The target was Spherulin-4.

Target sequence: MLFTRAVLASGIIFPLYIYPGTSCSGWTPLINAITSHPNLPFWVIINPASGPGTANSQPDANYQTCIQQLRPTANPNVKVLGYVPTGFGSRAQSAVQADITTYSQWGASFRPNGIFFDETAATSGNQALYSGYSSYAKSKISGATVTLNPGVAAPAAYYGFSDQIVTREDNYNNFSPSQYTLSTSTPASKQAVILHTTGSTLPACMVNATVRVDKIGAVYFTNDVLPNPYDIFPSYWAGLVDAVQAAAS

Starting binder sequence: MDKDLLESIEELLDYLKRMGYIKGAEVEELGEKLLRITAFPAVAELMPISFEESVKLIADKVRAFAERFNVKVKVEIKGGNTVIVENLN

Nothing was measured at the bench; all structures and effects on binding were predicted by a model.

## Mutant 1: p.Arg68Asn

Against the starting design, p.Arg68Asn in helix 2 was predicted to leave a far poorer binder. Arg68 had rested against target Gly89 and hydrogen-bonded to target Asn126. With asparagine, the model could not place the binder reliably, so no new contacts could be read. The shorter side chain may have been unable to span the gap to these target loops. The starting design remained the running best.

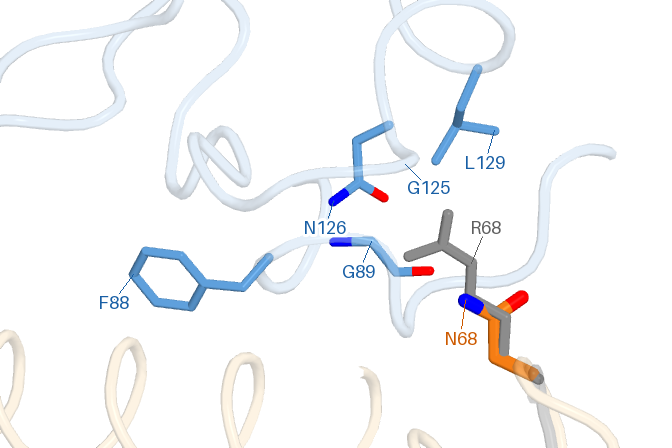
p.Arg68Asn laid onto the earlier design's pose, with the old side chain gray, the new one orange, and target Phe88, Gly89, Gly125, Asn126 and Leu129 blue. The close-ups each come from a single predicted structure, whose polar contacts are dashed; a bond that most other predictions lack is treated as absent in the text.

## Mutant 2: p.Met19Leu

Note re p.Met19Leu, in helix 1: predicted affinity weakened. Met19 had grazed target Glu169, His196, Leu226 and Pro229, whereas leucine brushed only Leu226. Binder Leu12 also lost its contact with target Phe88. Long, flexible methionine probably followed this surface better than branched leucine, despite their similar hydrophobicity. Met19 was retained.

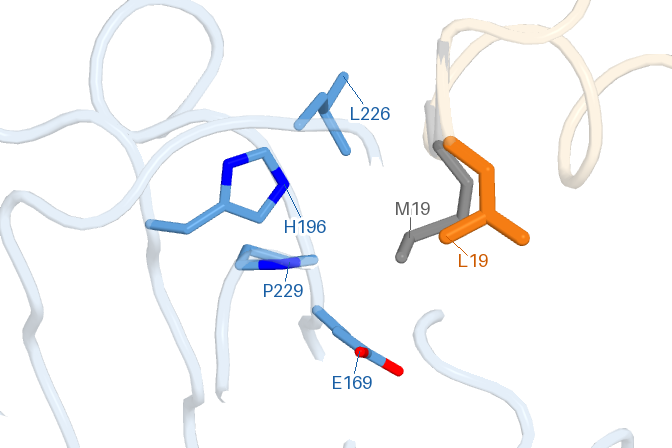
p.Met19Leu with target Glu169, His196, Leu226 and Pro229.

## Mutant 3: p.Lys61Met

annotation // p.Lys61Met, helix 2 // predicted to be a better binder. Lys61 had hydrogen-bonded to target Ser90; methionine gave up that bond and lay lightly against target Gly87 and Ser90. Partly shielding a charged amine from water is costly, so a neutral chain of similar length may have suited this uncharged stretch of loop better. The mutant became the running best.

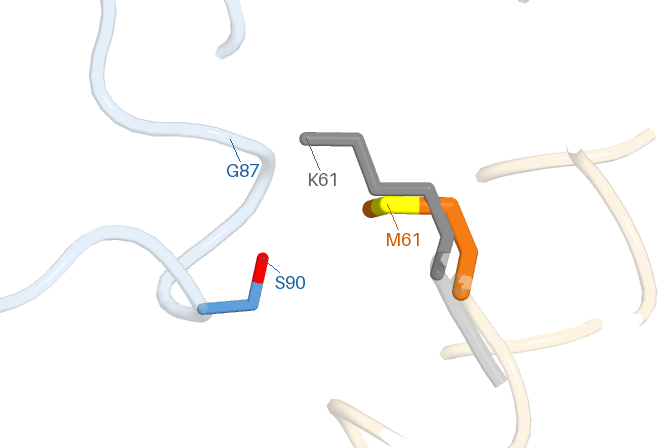
p.Lys61Met beside target Gly87 and Ser90.

## Mutant 4: p.Pro41Glu

Against the running best, the loop change p.Pro41Glu was predicted to leave binding about the same. Neither proline nor glutamate made lasting contact with the target, which probably explained why added charge and backbone freedom mattered so little. The change was not carried forward.

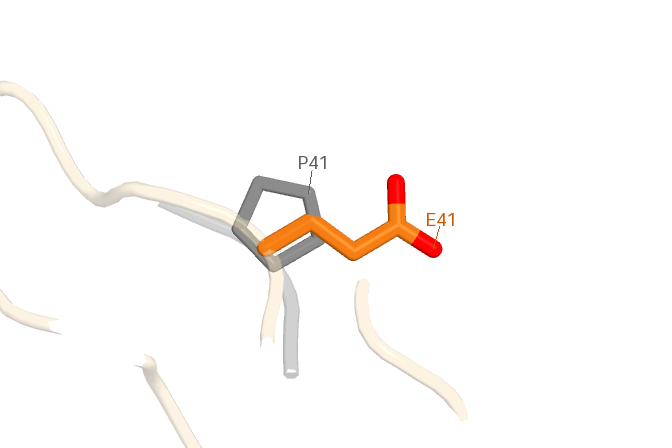
p.Pro41Glu, with no target residue near enough to be drawn.

## Mutant 5: p.Pro48Lys

Note re p.Pro48Lys, in a binder loop: modelled affinity fell. Lysine lay against target Pro227 as proline had, although binder Met47 lost its contact there. Binder Glu11 and Arg18 gained hydrogen bonds to the backbones of target Thr123 and Gly151, respectively, and binder Met19 settled against target Glu169. These contacts did not clearly explain the decline; proline's rigid ring may have helped hold the loop in shape. Pro48 stayed.

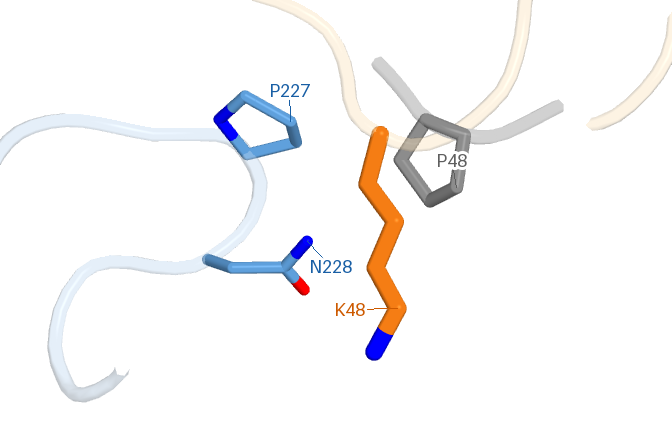
p.Pro48Lys near target Pro227 and Asn228.

## Mutant 6: p.Tyr15Ser

annotation // p.Tyr15Ser, helix 1 // predicted to be a much worse binder. Tyr15 had pressed against target Phe88, and the serine mutant gave no trustworthy bound arrangement. A small hydroxyl side chain cannot cover a phenyl ring as tyrosine can, so the loss of aromatic packing was the likely cause. The change was dropped.

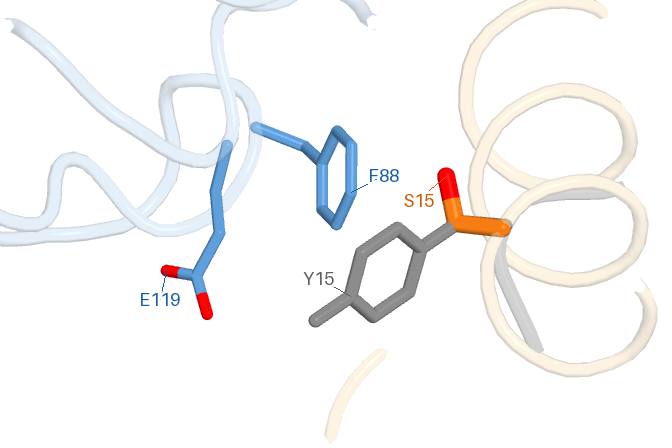
p.Tyr15Ser laid onto the earlier design's pose, with target Phe88 and Glu119.

## Mutant 7: p.Glu7Leu

Against the running best, p.Glu7Leu in helix 1 was predicted to give an essentially unchanged binder. Leucine kept glutamate's contact with target Thr123 but not its hydrogen bond to target Ser124. Binder Met19 and Leu46 gained contacts with target Glu169 and Leu226, respectively, while binder Met47 lost its contact with target Pro227. The hydrogen bond was apparently either dispensable or offset by the new packing. Glu7 was kept.

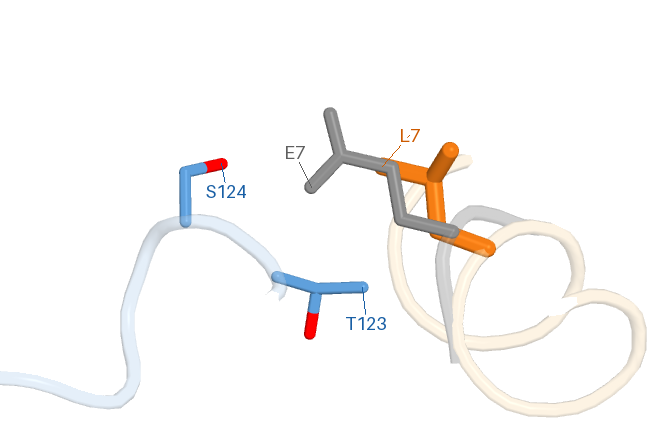
p.Glu7Leu with target Thr123 and Ser124.

## Mutant 8: p.Glu11Gln

Note re p.Glu11Gln, in helix 1: predicted affinity improved. Glu11 had sat among target Phe88, Ala121 and Thr123, hydrogen-bonding to the backbone of Ala122. Glutamine nestled against target Phe88, Ala121 and Ala122, kept that bond, and also bonded to the backbone of Thr120. An amide can donate hydrogen bonds as well as accept them, and it buries no charge, which probably suited this mix of backbone and nonpolar groups. The mutant became the running best, carrying p.Glu11Gln + p.Lys61Met.

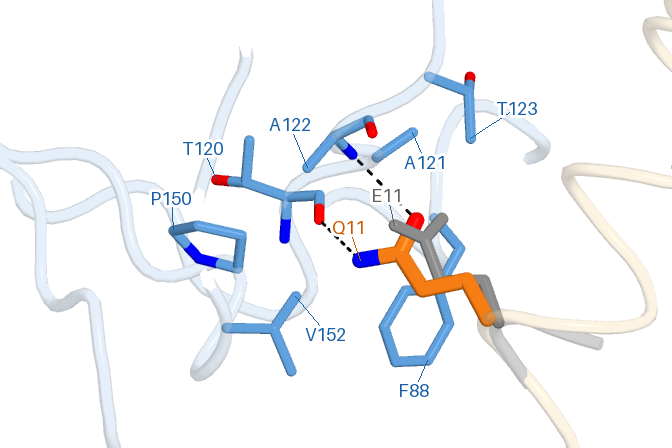
p.Glu11Gln among target residues including Phe88, Thr120, Ala121, Ala122 and Thr123.

## Mutant 9: p.Glu10Tyr

annotation // p.Glu10Tyr, helix 1 // computed to be about neutral. Although next in sequence to binder Gln11, position 10 did not steadily engage the target with either side chain, so the ring presumably had nothing to cover. Binder Pro48 lost its contact with target Pro227 at no evident cost. The change was not kept.

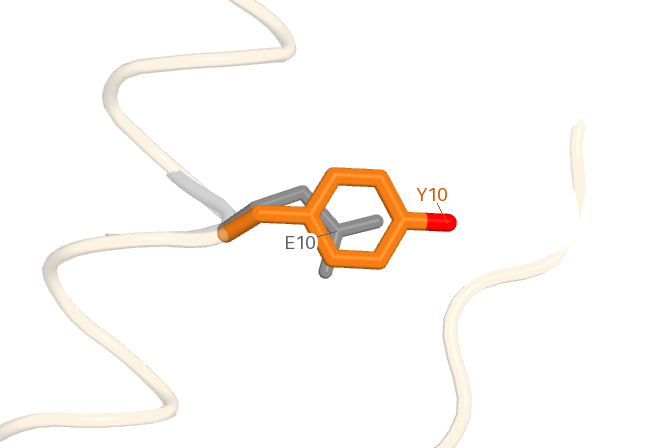
p.Glu10Tyr, with no target residue close enough to appear.

## Mutant 10: p.Asp14Phe

Against the running best, p.Asp14Phe in helix 1 was predicted to leave a poorer binder. Aspartate had only skimmed target Val152, and phenylalanine made fuller contact with it. Binder Arg18 gained a hydrogen bond to the backbone of target Gly151 and no longer lay close to target Arg168. However, binder Pro48 parted from target Pro227, and binder Arg68 lost a hydrogen bond to the backbone of target Gly125. The ring may have shifted the binder, or aspartate's negative charge may have been useful near the arginines. Asp14 stayed.

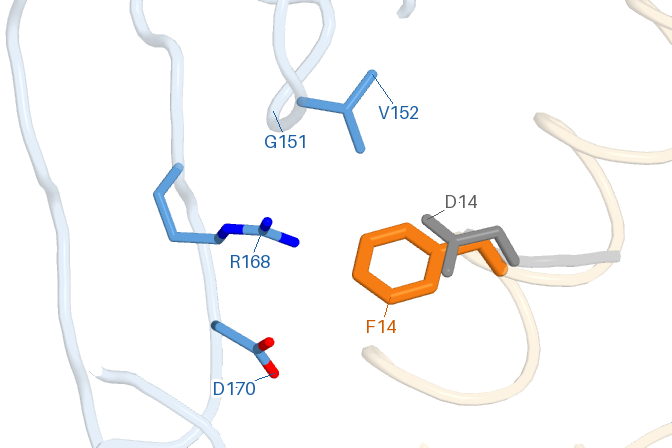
p.Asp14Phe with target Gly151, Val152, Arg168 and Asp170.

## Mutant 11: p.Glu7Lys

Note re p.Glu7Lys, in helix 1: expected affinity weakened. Lysine still met target Thr123 but lacked glutamate's hydrogen bonds to the side chain and backbone of target Ser124. The backbone of target Gly125 now bonded to binder Asp4 instead of binder Arg68. Since leucine had also forgone bonding to Ser124 without penalty, the positive charge seemed the likelier problem. The change was discarded.

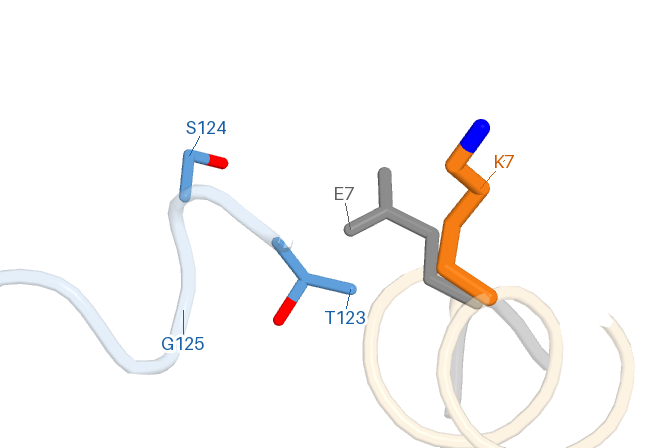
p.Glu7Lys beside target Thr123, Ser124 and Gly125.

## Mutant 12: p.Arg18Asn

annotation // p.Arg18Asn, helix 1 // modelled as a far worse binder. Arg18 had stretched along target Gly151 and Asp170 and hydrogen-bonded to the backbone of Glu169, despite the nearby positive charge of target Arg168. Asn18 instead made a backbone hydrogen bond with target His196, and binder Gln11 gained a bond to the backbone of target Pro150. Arginine's reach, and perhaps its charge beside the acidic residues, seemed to outweigh any repulsion. Arg18 was retained.

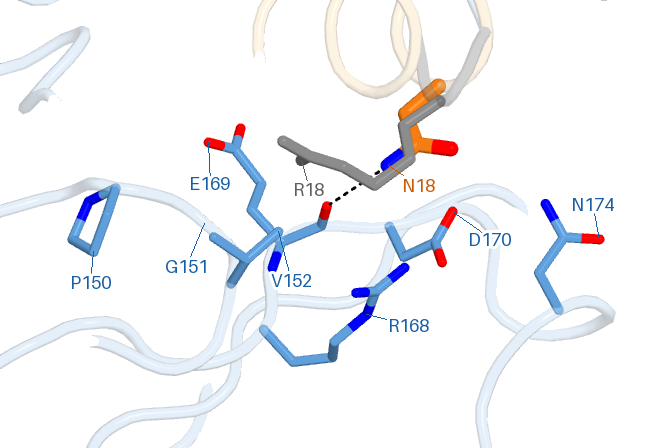
p.Arg18Asn with target residues including Pro150, Gly151, Arg168, Glu169 and Asp170.

## Mutant 13: p.Arg68His

Against the running best, p.Arg68His in helix 2 was predicted to leave binding much as it was. Histidine lost arginine's hydrogen bond to the backbone of target Gly125 but kept the bond to Asn126. It also leaned on target Gly89 and Ser90 and bonded to the Gly89 backbone. Read alongside the asparagine mutant, this suggested that the position needed a polar side chain large enough to engage these loops, though not necessarily a full positive charge. Arg68 stayed.

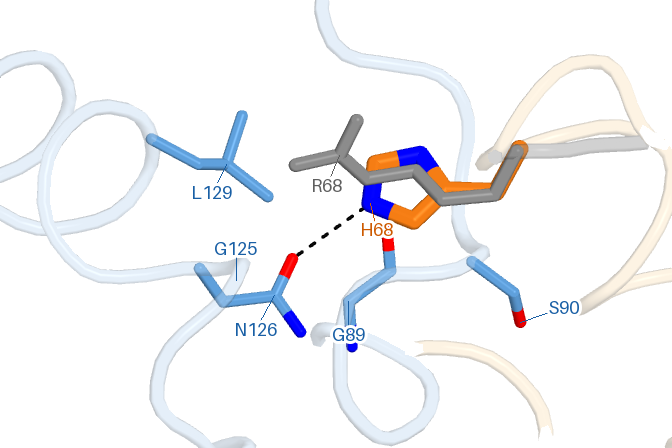
p.Arg68His with target Gly89, Ser90, Gly125, Asn126 and Leu129.

## Mutant 14: p.Phe69Trp

Note re p.Phe69Trp, in helix 2: predicted affinity stayed about level. Phe69 had covered target Gly125, and tryptophan extended that contact to Asn126, while binder Arg68 lost its bond to the Gly125 backbone. Glycine leaves its backbone open to a flat ring, and either aromatic residue seemed to serve. The running best was unchanged.

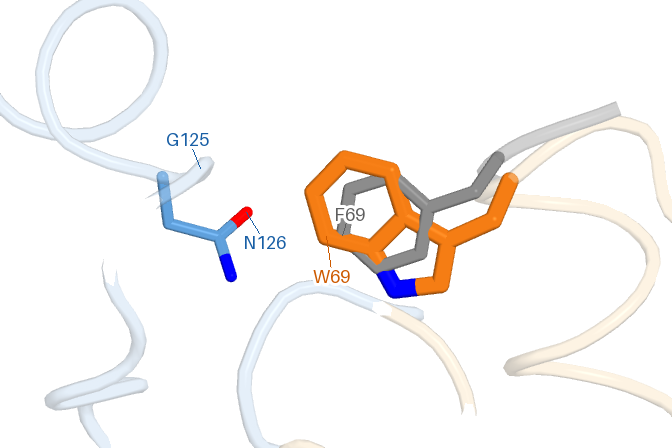
p.Phe69Trp near target Gly125 and Asn126.

## Mutant 15: p.Phe69Leu

annotation // p.Phe69Leu, helix 2 // predicted to be a worse binder. Where phenylalanine had lain against target Gly125, leucine made no persistent contact. Binder Arg68 again lost its bond to the Gly125 backbone, but that had been tolerated with tryptophan, so the missing ring contact was the more plausible cause. Phe69 was kept.

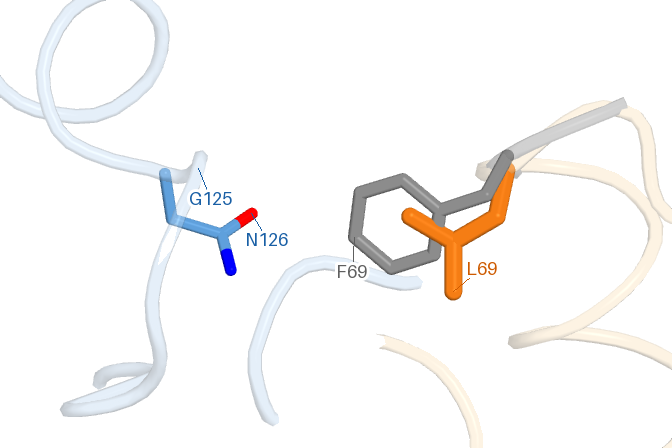
p.Phe69Leu near target Gly125 and Asn126.

## Mutant 16: p.Ser8His

Against the running best, p.Ser8His in helix 1 was predicted to give a poorer binder. Serine had made only glancing contact with target Thr123 and Asn126, whereas histidine hydrogen-bonded to them. Binder Met19, Met61 and Arg68 gained contacts with target Glu169, Gly87 and Gly89, respectively. Yet target Gly125 lost its hydrogen bond from binder Arg68 and its cover from binder Phe69. The bulkier residue may have wedged helix 2 away from that glycine. Ser8 stayed.

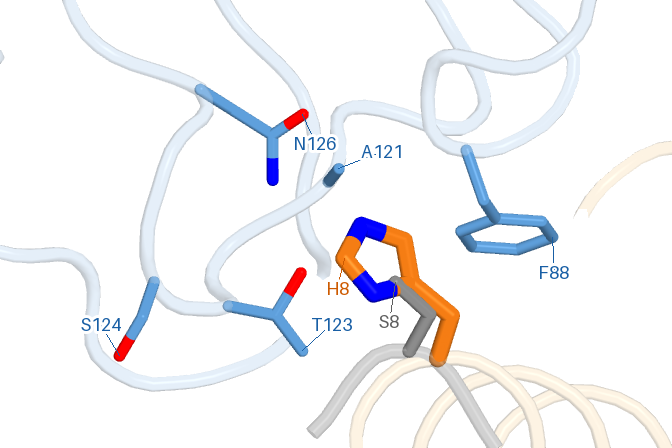
p.Ser8His with target Phe88, Ala121, Thr123, Ser124 and Asn126.

## Mutant 17: p.Met47Arg

Note re p.Met47Arg, in a binder loop: computed affinity improved. Methionine had rested on target Pro227, which arginine merely brushed, so the contacts did not explain the gain. One possibility was that a charged side chain was more comfortable at a partly exposed edge of the interface. The mutant became the running best.

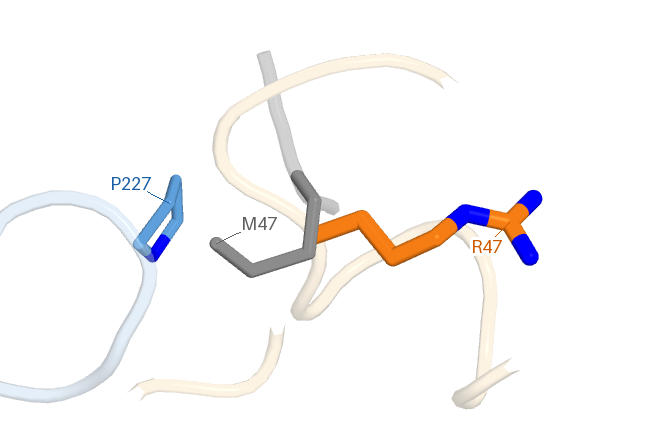
p.Met47Arg beside target Pro227.

## Mutant 18: p.Ala42Gly

annotation // p.Ala42Gly, binder loop // predicted to be roughly neutral. Neither residue stayed in contact with the target, so removing the methyl group presumably took nothing from the interface. The change was not adopted.

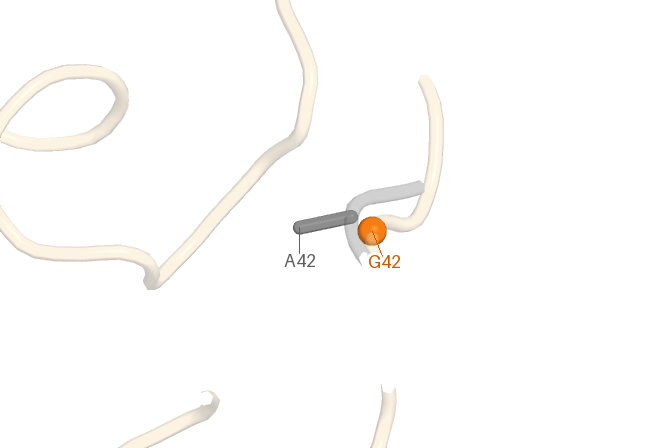
p.Ala42Gly, with no target residue within drawing range.

## The overall best design

The overall best was mutant 17, carrying p.Glu11Gln + p.Met47Arg + p.Lys61Met. It was predicted to be a far better binder than the starting design, and its interface was modelled with confidence.

Final binder sequence: MDKDLLESIEQLLDYLKRMGYIKGAEVEELGEKLLRITAFPAVAELRPISFEESVKLIADMVRAFAERFNVKVKVEIKGGNTVIVENLN

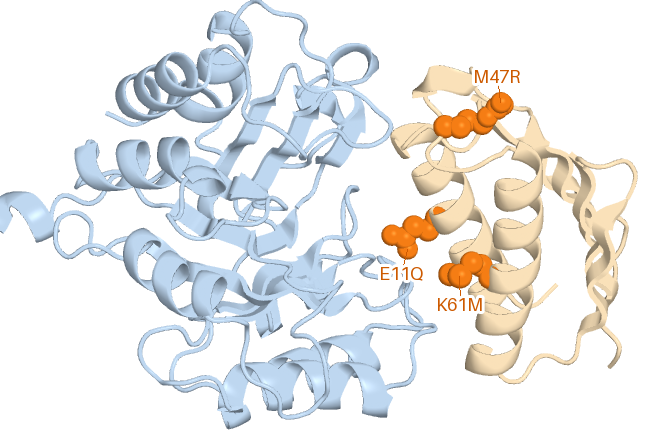
The whole final complex, with the target pale blue, the binder pale orange, and the side chains that differ from the start as orange spheres.

## What the predictions favored

Binder Tyr15, Arg18 and Arg68 appeared to carry the interface, since a much shorter side chain at any of them brought a large predicted loss. The predictions favored an aromatic ring at position 15, which joined binder Gln11, Leu12 and Phe65 around target Phe88. Position 18 called for arginine's long reach toward target Gly151, Glu169 and Asp170. Position 68 needed a sizeable hydrogen-bonding residue, arginine or histidine, beside target Asn126.

Around these anchors, the model preferred a neutral amide at binder position 11, facing the backbone of target Thr120 and Ala122, and methionine over lysine at 61, near target Ser90. It also favored an aromatic ring at 69 over target Gly125, flexible methionine at 19, and Arg47 and Pro48 in the loop facing target Pro227.

The predictions argued against lysine at binder positions 7 and 48, leucine at 19 and 69, and the bulkier residues tried at 8 and 14, where new local contacts came with losses elsewhere. The changes tried at 10, 41 and 42, which did not engage the target, made little predicted difference.